# Nanobody Substitutions Against a Bacterial Response Regulator: Worked Problems

The target is a response regulator from Terriglobus roseus, with a CheY-like receiver, an AAA-type ATPase and a DNA-binding domain; the sequence used here may be only one of those domains. The binder is a nanobody of 125 residues.

Target sequence: MQFTGVRAFVVDDDVIVASTLAAILRLHGFAVRYYIDPTEALADALVDPPNLLVSDVIMPILSGIDLALQIKALCPDCKILLFSGQADTVDFVQDAQRVDANLHIMPKPMKPSMLLEVISQKLMQN

Starting design: QVQLQESGGGLVQAGGSLRLSCAASGRSIIYYDMGWFRQAPGKEREFVAAIDPSGLDTKYVDSVKGRFTISRDNSKNTVYLEMNSLKPEDTAVYYCGARRAGRGDMRPLDTYDYWGQGTQVTVSS

Predicted complex (target, then binder):
């Protein structure tokens, strides 16, 4: 499955998670930047927004929900995939739904093959 | 703060091979992009190769593609440069560099914050 020409941002404050996921996406044709600081991702999105954001929810300074909402304001067509560990709270979900009721948080880590399938479905759906 | 020490340089005939090592101490290299740079006499230090924390994103200067391979072993806190089909033009002091990961393009020299002292590679014709 090849996604040549699709620009993606991968954001996770765990450097191994971010860099490994970015490498996996690159193997499938994505043009990927990864970030361990979500404020750097947002600053770059202001200049050249991505087609796809893949982000952890809980991060220092700027949550993945807040990052996603701000990028969607810049580029409404950007596809968003958020994921989280086991400890996310209802408060983050409510904040996302206040601005975009369709913004979903995947509740646990996925195997890379499952993640790619979800990304493919999001990119093919309008 | 990470400290870097290169080894494995030496004198080799053209067409030969060498393997450089960069042993890190003070902190785990999992937090860093790691690079190899070289400086020939009378020239500026130039980018040779780089590798990100995952080990899967690698970059090479065009003149070494297909001949040099960068790798990392995070469990040994060490980065390697396997150099094959060496040419006299590869003669230089080779430096290992490290920078915080997640800063984009790994090639620019001025983004690297930590350096080893270098190891001499001399390729005779």
């Amino acid at each position: 499955m090849q996604f040549t020409g699709v620009r993606a941002f991968v954001v996770d404050d765990d450097v191994i998670v971010a860099s490994t996921l970015a490498a996996i996406l690159r193997l499938h044709g994505f043009a990927v930047r990864y970030y361990i600081d979500p404020t750097e991702a947002l600053a770059d999105a202001l200049v050249d927004p991505p087609n796809l954001l893949v982000s952890d929810v809980i991060m220092p300074i700027l949550s993945g929900i807040d990052l996603a909402l701000q990028i969607k304001a810049l580029c409404p067509d950007c596809k968003i995939l958020l994921f989280s560990g086991q400890a996310d709270t209802v408060d983050f979900v409510q904040d996302a739904q206040r601005v975009d009721a369709n913004l979903h948080i995947m509740p646990k880590p996925m195997k890379p093959s499952m993640l790619l399938e979800v990304i493919s479905q999001k990119l093919m759906q309008n | 703060q990470v400290q870097l020490q290169e080894s494995g340089g030496g004198l080799v005939q053209a067409g030969g091979s060498l393997r450089l090592s960069c042993a890190a101490s003070g902190r785990s290299i999992i937090y860093y992009d790691m690079g190899w740079f070289r400086q020939a006499p009378g020239k500026e230090r130039e980018f040779v190769a780089a590798i990100d924390p995952s080990g899967l994103d690698t970059k090479y200067v065009d003149s070494v593609k297909g001949r040099f391979t960068i790798s990392r072993d995070n469990s040994k806190n060490t980065v390697y440069l396997e150099m094959n089909s060496l040419k006299p033009e590869d003669t230089a002091v080779y430096y290992c560099g490290a920078r915080r990961a997640g800063r984009g393009d790994m090639r620019p020299l001025d983004t690297y914050d930590y350096w080893g002292q270098g190891t001499q590679v001399t390729v005779s014709s």

Numbering runs sequentially along each chain, so the nanobody numbers are not those of an antibody numbering scheme.

The site on the target combines three surfaces. One helix offers Val15, Ile16, Ser19, Thr20, Ala23 and Arg26, a mostly small and greasy face with a positive charge at one end. Beside it lies a strand, Val32, Arg33, Tyr34 and Tyr35, running into Ile36 in a loop. Another helix adds two acids, Glu40 and Asp44.

Nobody has made or tested any of these nanobodies: the structures are computed, and so is every effect on binding. Each problem compares a new design with the best design so far. At the outset that is the starting design, whose modelled pose on the target is too uncertain for its contacts to be read.

## L56W and D57E

Problem: Two neighbours in CDR2 change together. Leu56 becomes the larger, aromatic Trp, and Asp57 becomes Glu, which keeps the negative charge on a longer side chain. Neither old residue has a contact that can be trusted. What does the pair do?

Solution: The pair is predicted to weaken binding, so the starting design stays the best design so far. The new pose is uncertain too, so the contacts explain nothing here. Nor can the effect be divided between the two substitutions.

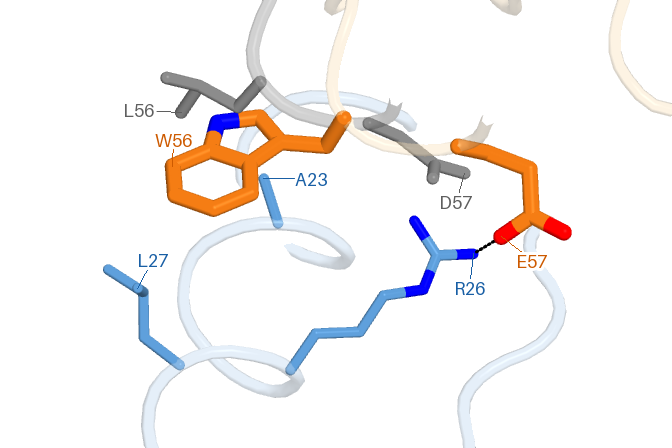
L56W and D57E near target residues Ala23, Arg26 and Leu27, with the old side chains gray, the new ones orange and the target blue. Throughout, dashed lines are the polar contacts of just the one model drawn; the discussion ignores those that don't recur across predictions.

## D52V

Problem: Asp52, also in CDR2, becomes Val, trading a charged side chain for a greasy one. The old residue's contacts are again unreadable. Is the charge worth keeping?

Solution: This substitution is predicted to weaken binding, and the starting design remains in place. Val52 has no dependable contact either. Losing the negative charge may be what hurts, but no modelled partner confirms it.

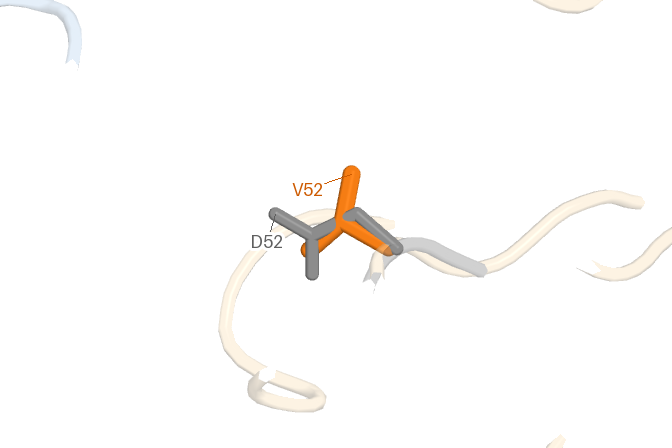
D52V, with the old binder laid onto the new pose and no target residue close enough to be drawn.

## L56I and D57H

Problem: The CDR2 pair changes again, this time more gently at Leu56, which becomes the similarly sized, greasy Ile. Asp57 becomes His and gives up its negative charge. Neither old residue has a readable contact. Does this pairing fare differently from Trp with Glu?

Solution: It does not: this design too is predicted to weaken binding, and the starting design is kept. The pose stays unsettled, and with both residues changed at once, neither can be singled out.

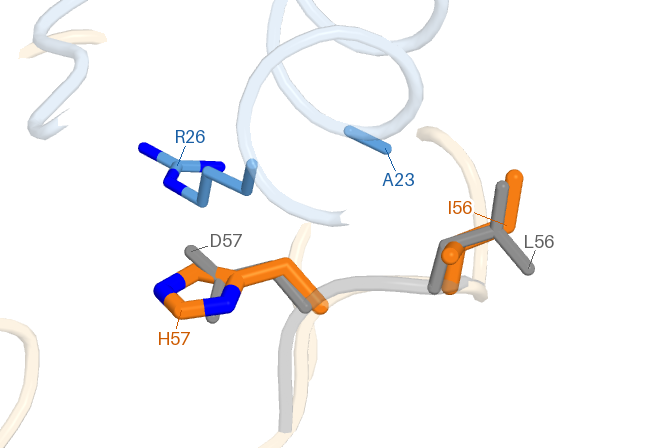
L56I and D57H near target residues Ala23 and Arg26.

## A101P

Problem: In CDR3, Ala101 becomes Pro, which swaps a small methyl group for a larger, stiffer, nonpolar ring. Ala101 has no contact that can be trusted. What could a proline offer here?

Solution: A101P is predicted to strengthen binding and becomes the best design so far, so Pro101 is carried forward. The model now settles on a pose, in which Pro101 rests against the target's Tyr34. The likely reason is that its broader nonpolar surface suits an aromatic partner better than alanine's does.

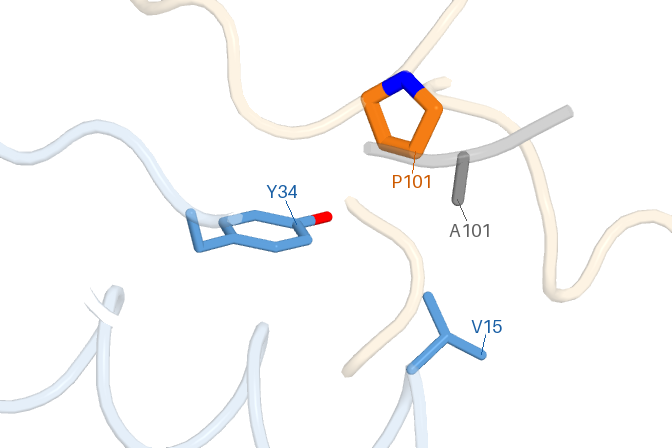
A101P near target residues Val15 and Tyr34.

## G102R

Problem: Next to Pro101, Gly102 becomes Arg. The glycine has no side chain, but its backbone hydrogen-bonds to the backbone of the target's Tyr34. Can the position take a long, charged side chain?

Solution: G102R is predicted to weaken binding greatly, and the design with Pro101 stays the best. The pose is no longer reliable, so no contact can be assigned to Arg102. Probably the added bulk disturbs a place where the two backbones meet closely.

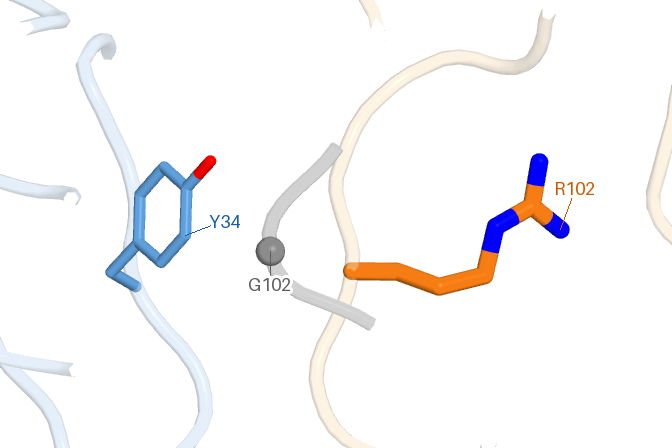
G102R near target residue Tyr34, with the variant laid onto the earlier design's pose.

## G102S

Problem: Gly102 now becomes Ser, one of the smallest side chains available. The contact at stake is the same backbone pairing with Tyr34. Is a small addition tolerated?

Solution: Even this substitution is predicted to weaken binding by a large margin, and Gly102 is retained. Ser102 has no trustworthy contact. Since a small polar group and a long charged one both fail, the position seems to need the absence of any side chain.

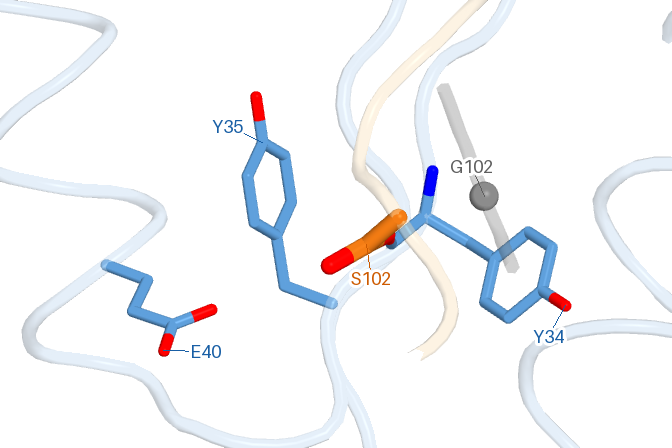
G102S near target residues Tyr34, Tyr35 and Glu40.

## D57Q and R100G

Problem: Two charged residues are neutralized together. In CDR2, Asp57 becomes Gln; in CDR3, Arg100 becomes Gly. Asp57 forms a salt bridge with the target's Arg26, and Arg100 forms one with Glu40. How much do these pairings matter?

Solution: The double substitution is predicted to weaken binding severely, so both charged residues stay. No confident contacts remain for Gln57 or Gly100. Neither replacement carries a charge, so neither can form its salt bridge, which probably contributes; how much each loss costs is unknown.

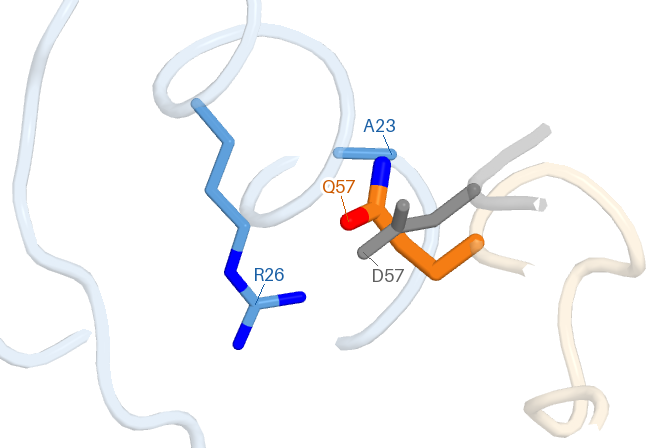
D57Q near target residues Ala23 and Arg26.

## D52T

Problem: Asp52 changes again, now to Thr, which is polar but uncharged. In the current pose the aspartate makes only slight contact with the target's Ser19. Does so marginal a residue matter?

Solution: D52T is predicted to weaken binding sharply, and Asp52 is kept. Thr52 has no dependable contact. Val and Thr both remove the negative charge, so that loss may be the common cause, yet the faint touch on Ser19 doesn't account for so large an effect.

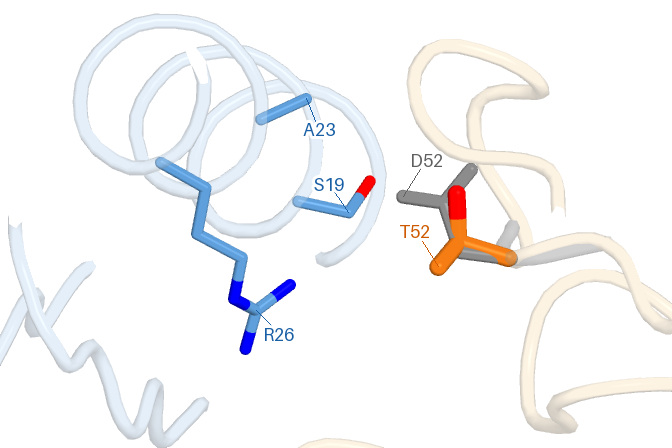
D52T near target residues Ser19, Ala23 and Arg26, with the variant laid onto the earlier design's pose.

## Y31R

Problem: In CDR1, Tyr31 becomes Arg. The tyrosine lies against two greasy target residues, Val15 and Ile36. Can a long, positively charged side chain take its place?

Solution: The substitution is predicted to weaken binding by a wide margin, and Tyr31 stays. Arg31 has no contact that can be relied on. A charged group is probably a poor match for Val15 and Ile36, where an aromatic ring is at home.

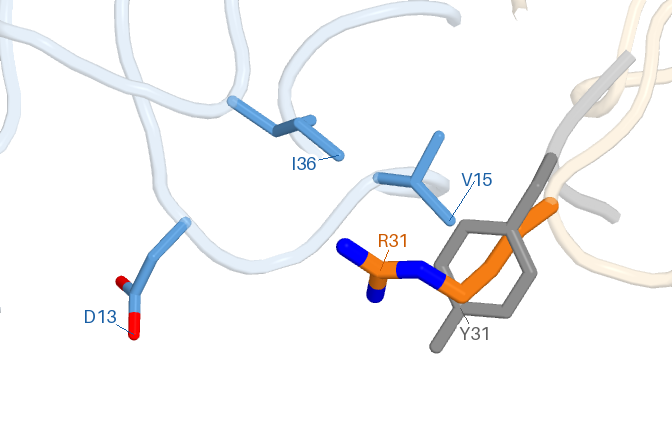
Y31R near target residues Asp13, Val15 and Ile36.

## S54R

Problem: Ser54 in CDR2 becomes Arg. The serine sits snugly against the target's Ser19 and Thr20, and its backbone hydrogen-bonds to Ser19. Is there room for something much larger?

Solution: S54R is predicted to weaken binding drastically, leaving the best design so far unchanged. The pose becomes unreliable, and Arg54 gains no contact that can be read. Crowding is the likely reason, since arginine is far bulkier than serine.

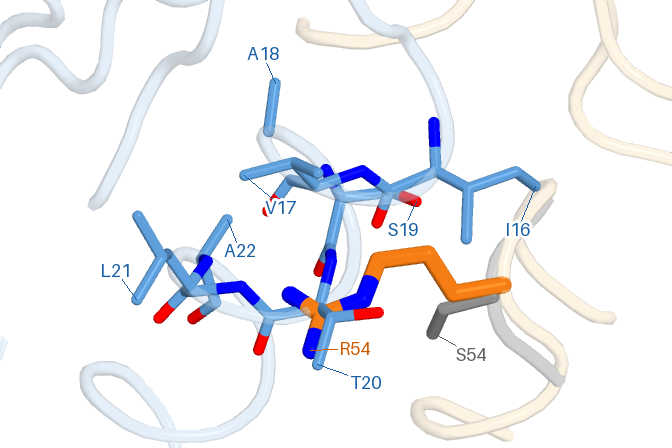
S54R near target residues Ile16, Val17, Ala18, Ser19, Thr20, Leu21 and Ala22, with the variant laid onto the earlier design's pose.

## I30S

Problem: Ile30, beside Tyr31 in CDR1, becomes Ser. The isoleucine makes greasy contact with the target's Val15. Will a small polar residue do instead?

Solution: I30S is predicted to weaken binding heavily, and Ile30 is retained. Ser30 shows no confident contact. Serine is both smaller and more polar, so it probably cannot replace the nonpolar surface that isoleucine sets against Val15.

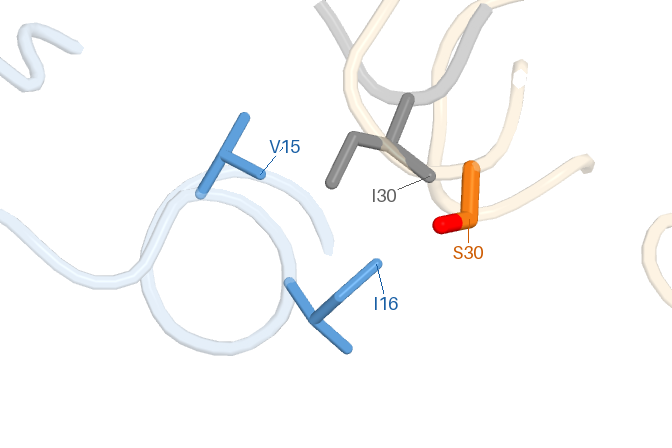
I30S near target residues Val15 and Ile16.

## S54Q and R103W

Problem: Ser54 becomes Gln while Arg103, in CDR3, becomes Trp. Ser54 has the contacts with Ser19 and Thr20 already described. Arg103 is busier: it forms a salt bridge with the target's Glu40, lies against Tyr35 and hydrogen-bonds to the backbone of Tyr34, though it also sits near the like charge of Arg33. What happens when both change?

Solution: Together they are predicted to weaken binding very substantially, and neither is kept. No reliable contacts can be read for Gln54 or Trp103. Tryptophan cannot form the salt bridge, and glutamine is larger than serine; either could be to blame, and this design can't separate them.

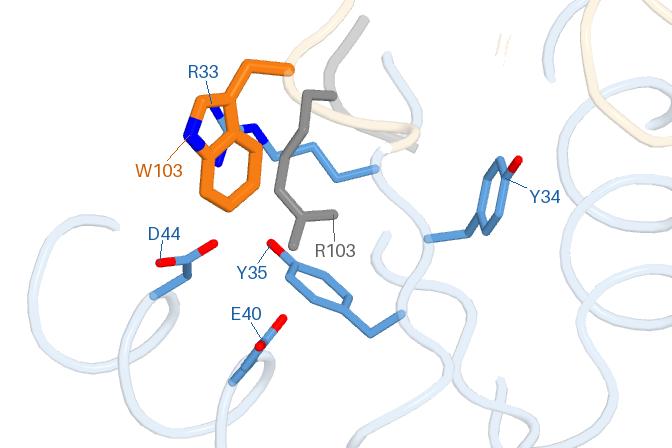
R103W near target residues Arg33, Tyr34, Tyr35, Glu40 and Asp44, with the variant laid onto the earlier design's pose.

## R99Q

Problem: Arg99, at the start of CDR3, becomes Gln, which is polar but uncharged. The arginine has no lasting contact with the target. Can a residue that touches nothing still make a difference?

Solution: R99Q is predicted to strengthen binding, so Gln99 joins Pro101 in the best design so far. Yet Gln99 makes no lasting contact either, and Arg103 loses its hydrogen bond to the backbone of Tyr34. The contacts do not explain the gain.

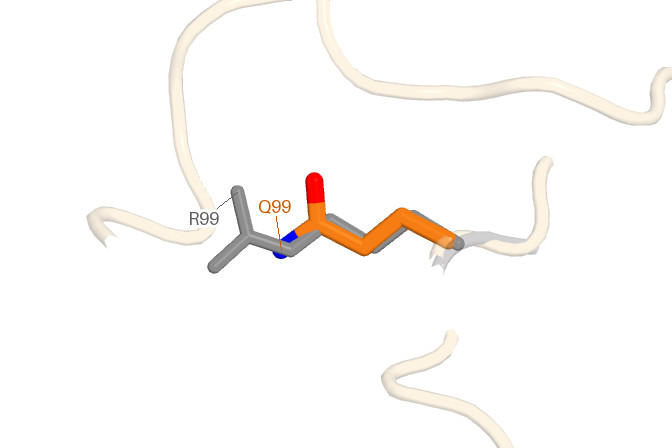
R99Q, with no target residue close enough to be drawn.

## D52S and Q99R

Problem: Asp52 becomes Ser, and Gln99 returns to Arg. Asp52 grazes the target's Ser19 and Ala23, while Gln99 has no steady contact. What does the combination do?

Solution: The pair is predicted to weaken binding profoundly, and both Asp52 and Gln99 stay. Neither new residue has a dependable contact. Serine, like valine and threonine, lacks aspartate's charge, which may matter, but the return of Arg99 clouds the comparison.

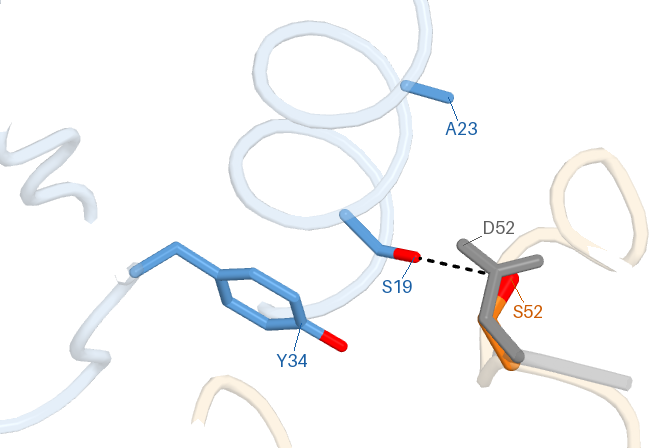
D52S near target residues Ser19, Ala23 and Tyr34.

## I30R

Problem: Ile30 changes once more, now to Arg, which is long enough to reach but charged at its tip. The isoleucine still lies against Val15. Is length enough?

Solution: I30R is predicted to weaken binding to a large degree, and Ile30 remains. Arg30 has no contact that can be trusted. As serine also fails here, the shared problem is probably the loss of a purely nonpolar side chain facing Val15.

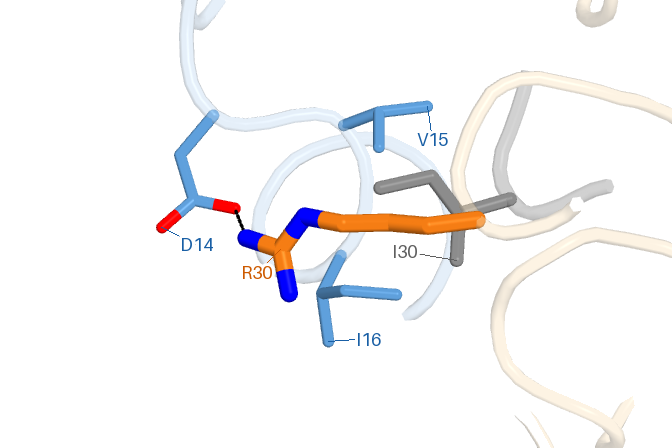
I30R near target residues Asp14, Val15 and Ile16.

## T58I and R103K

Problem: In CDR2, Thr58 becomes the greasier Ile, and in CDR3, Arg103 becomes Lys, keeping its positive charge. Thr58 has no steady contact. Arg103 lies against Tyr35 and forms a salt bridge with Glu40. What is gained or lost?

Solution: The pair is predicted to strengthen binding greatly, and both substitutions are carried forward. This is surprising locally: Ile58 still has no steady contact, and Lys103 only brushes Arg33. The gains appear elsewhere, where the binder's Asp33 now hydrogen-bonds to Tyr34 and lies against it, and Pro53 meets it too. These contacts may explain the improvement, but not which substitution brings it.

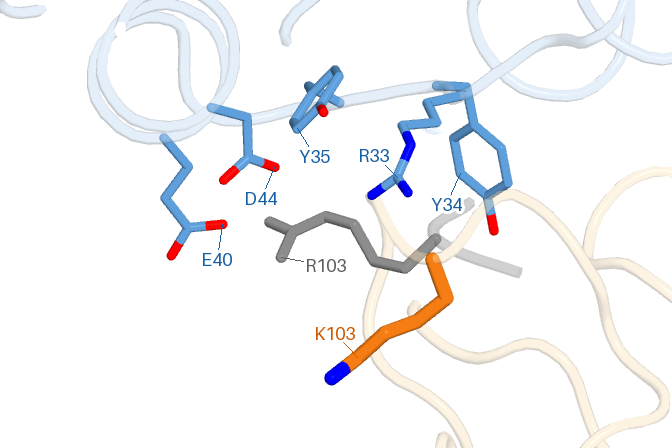
R103K near target residues Arg33, Tyr34, Tyr35, Glu40 and Asp44.

## The final design

The last design is the best overall, predicted to bind far more strongly than the starting design. It carries R99Q, A101P, T58I and R103K, and its modelled pose is a confident one.

Final design: QVQLQESGGGLVQAGGSLRLSCAASGRSIIYYDMGWFRQAPGKEREFVAAIDPSGLDIKYVDSVKGRFTISRDNSKNTVYLEMNSLKPEDTAVYYCGAQRPGKGDMRPLDTYDYWGQGTQVTVSS

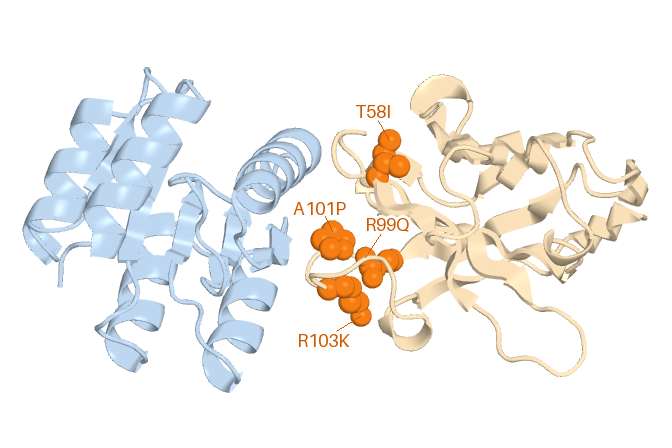
The whole final complex, with the target pale blue, the binder pale orange and the side chains that differ from the start shown as orange spheres.

## What this target wants from a binder

The predictions favor a nonpolar and aromatic CDR1 against the target's first helix. Ile30 meets Ile16 in the final model and Tyr31 meets Val15; polar or charged replacements at 30, and arginine at 31, are best avoided.

In CDR2, they favor a small residue at 54, where serine fits against Ser19 and Thr20. Arginine fails there alone, and glutamine fails alongside another change. Leu56 lies against Thr20 and Ala23, and Asp57 pairs with Arg26. Every replacement tried at these two positions does worse, but always in company, so the case for each is suggestive. An acid at 52 also looks worth keeping, for reasons the contacts leave open.

In CDR3, they favor proline at 101, facing Tyr34 and Ile36, and glycine at 102, whose backbone bonds to Arg33 and Tyr34. Any side chain at 102 looks risky. Arg100 pairs with Glu40, so a positive charge makes sense there, though its only replacement was tested with another.

Tyr34 is the centre of the site, met by Asp33, Pro53, Pro101 and Gly102. Finally, Gln99, and the pair Ile58 and Lys103, are favored without a clear explanation from their own contacts: a residue can matter to a prediction without visibly gripping the target.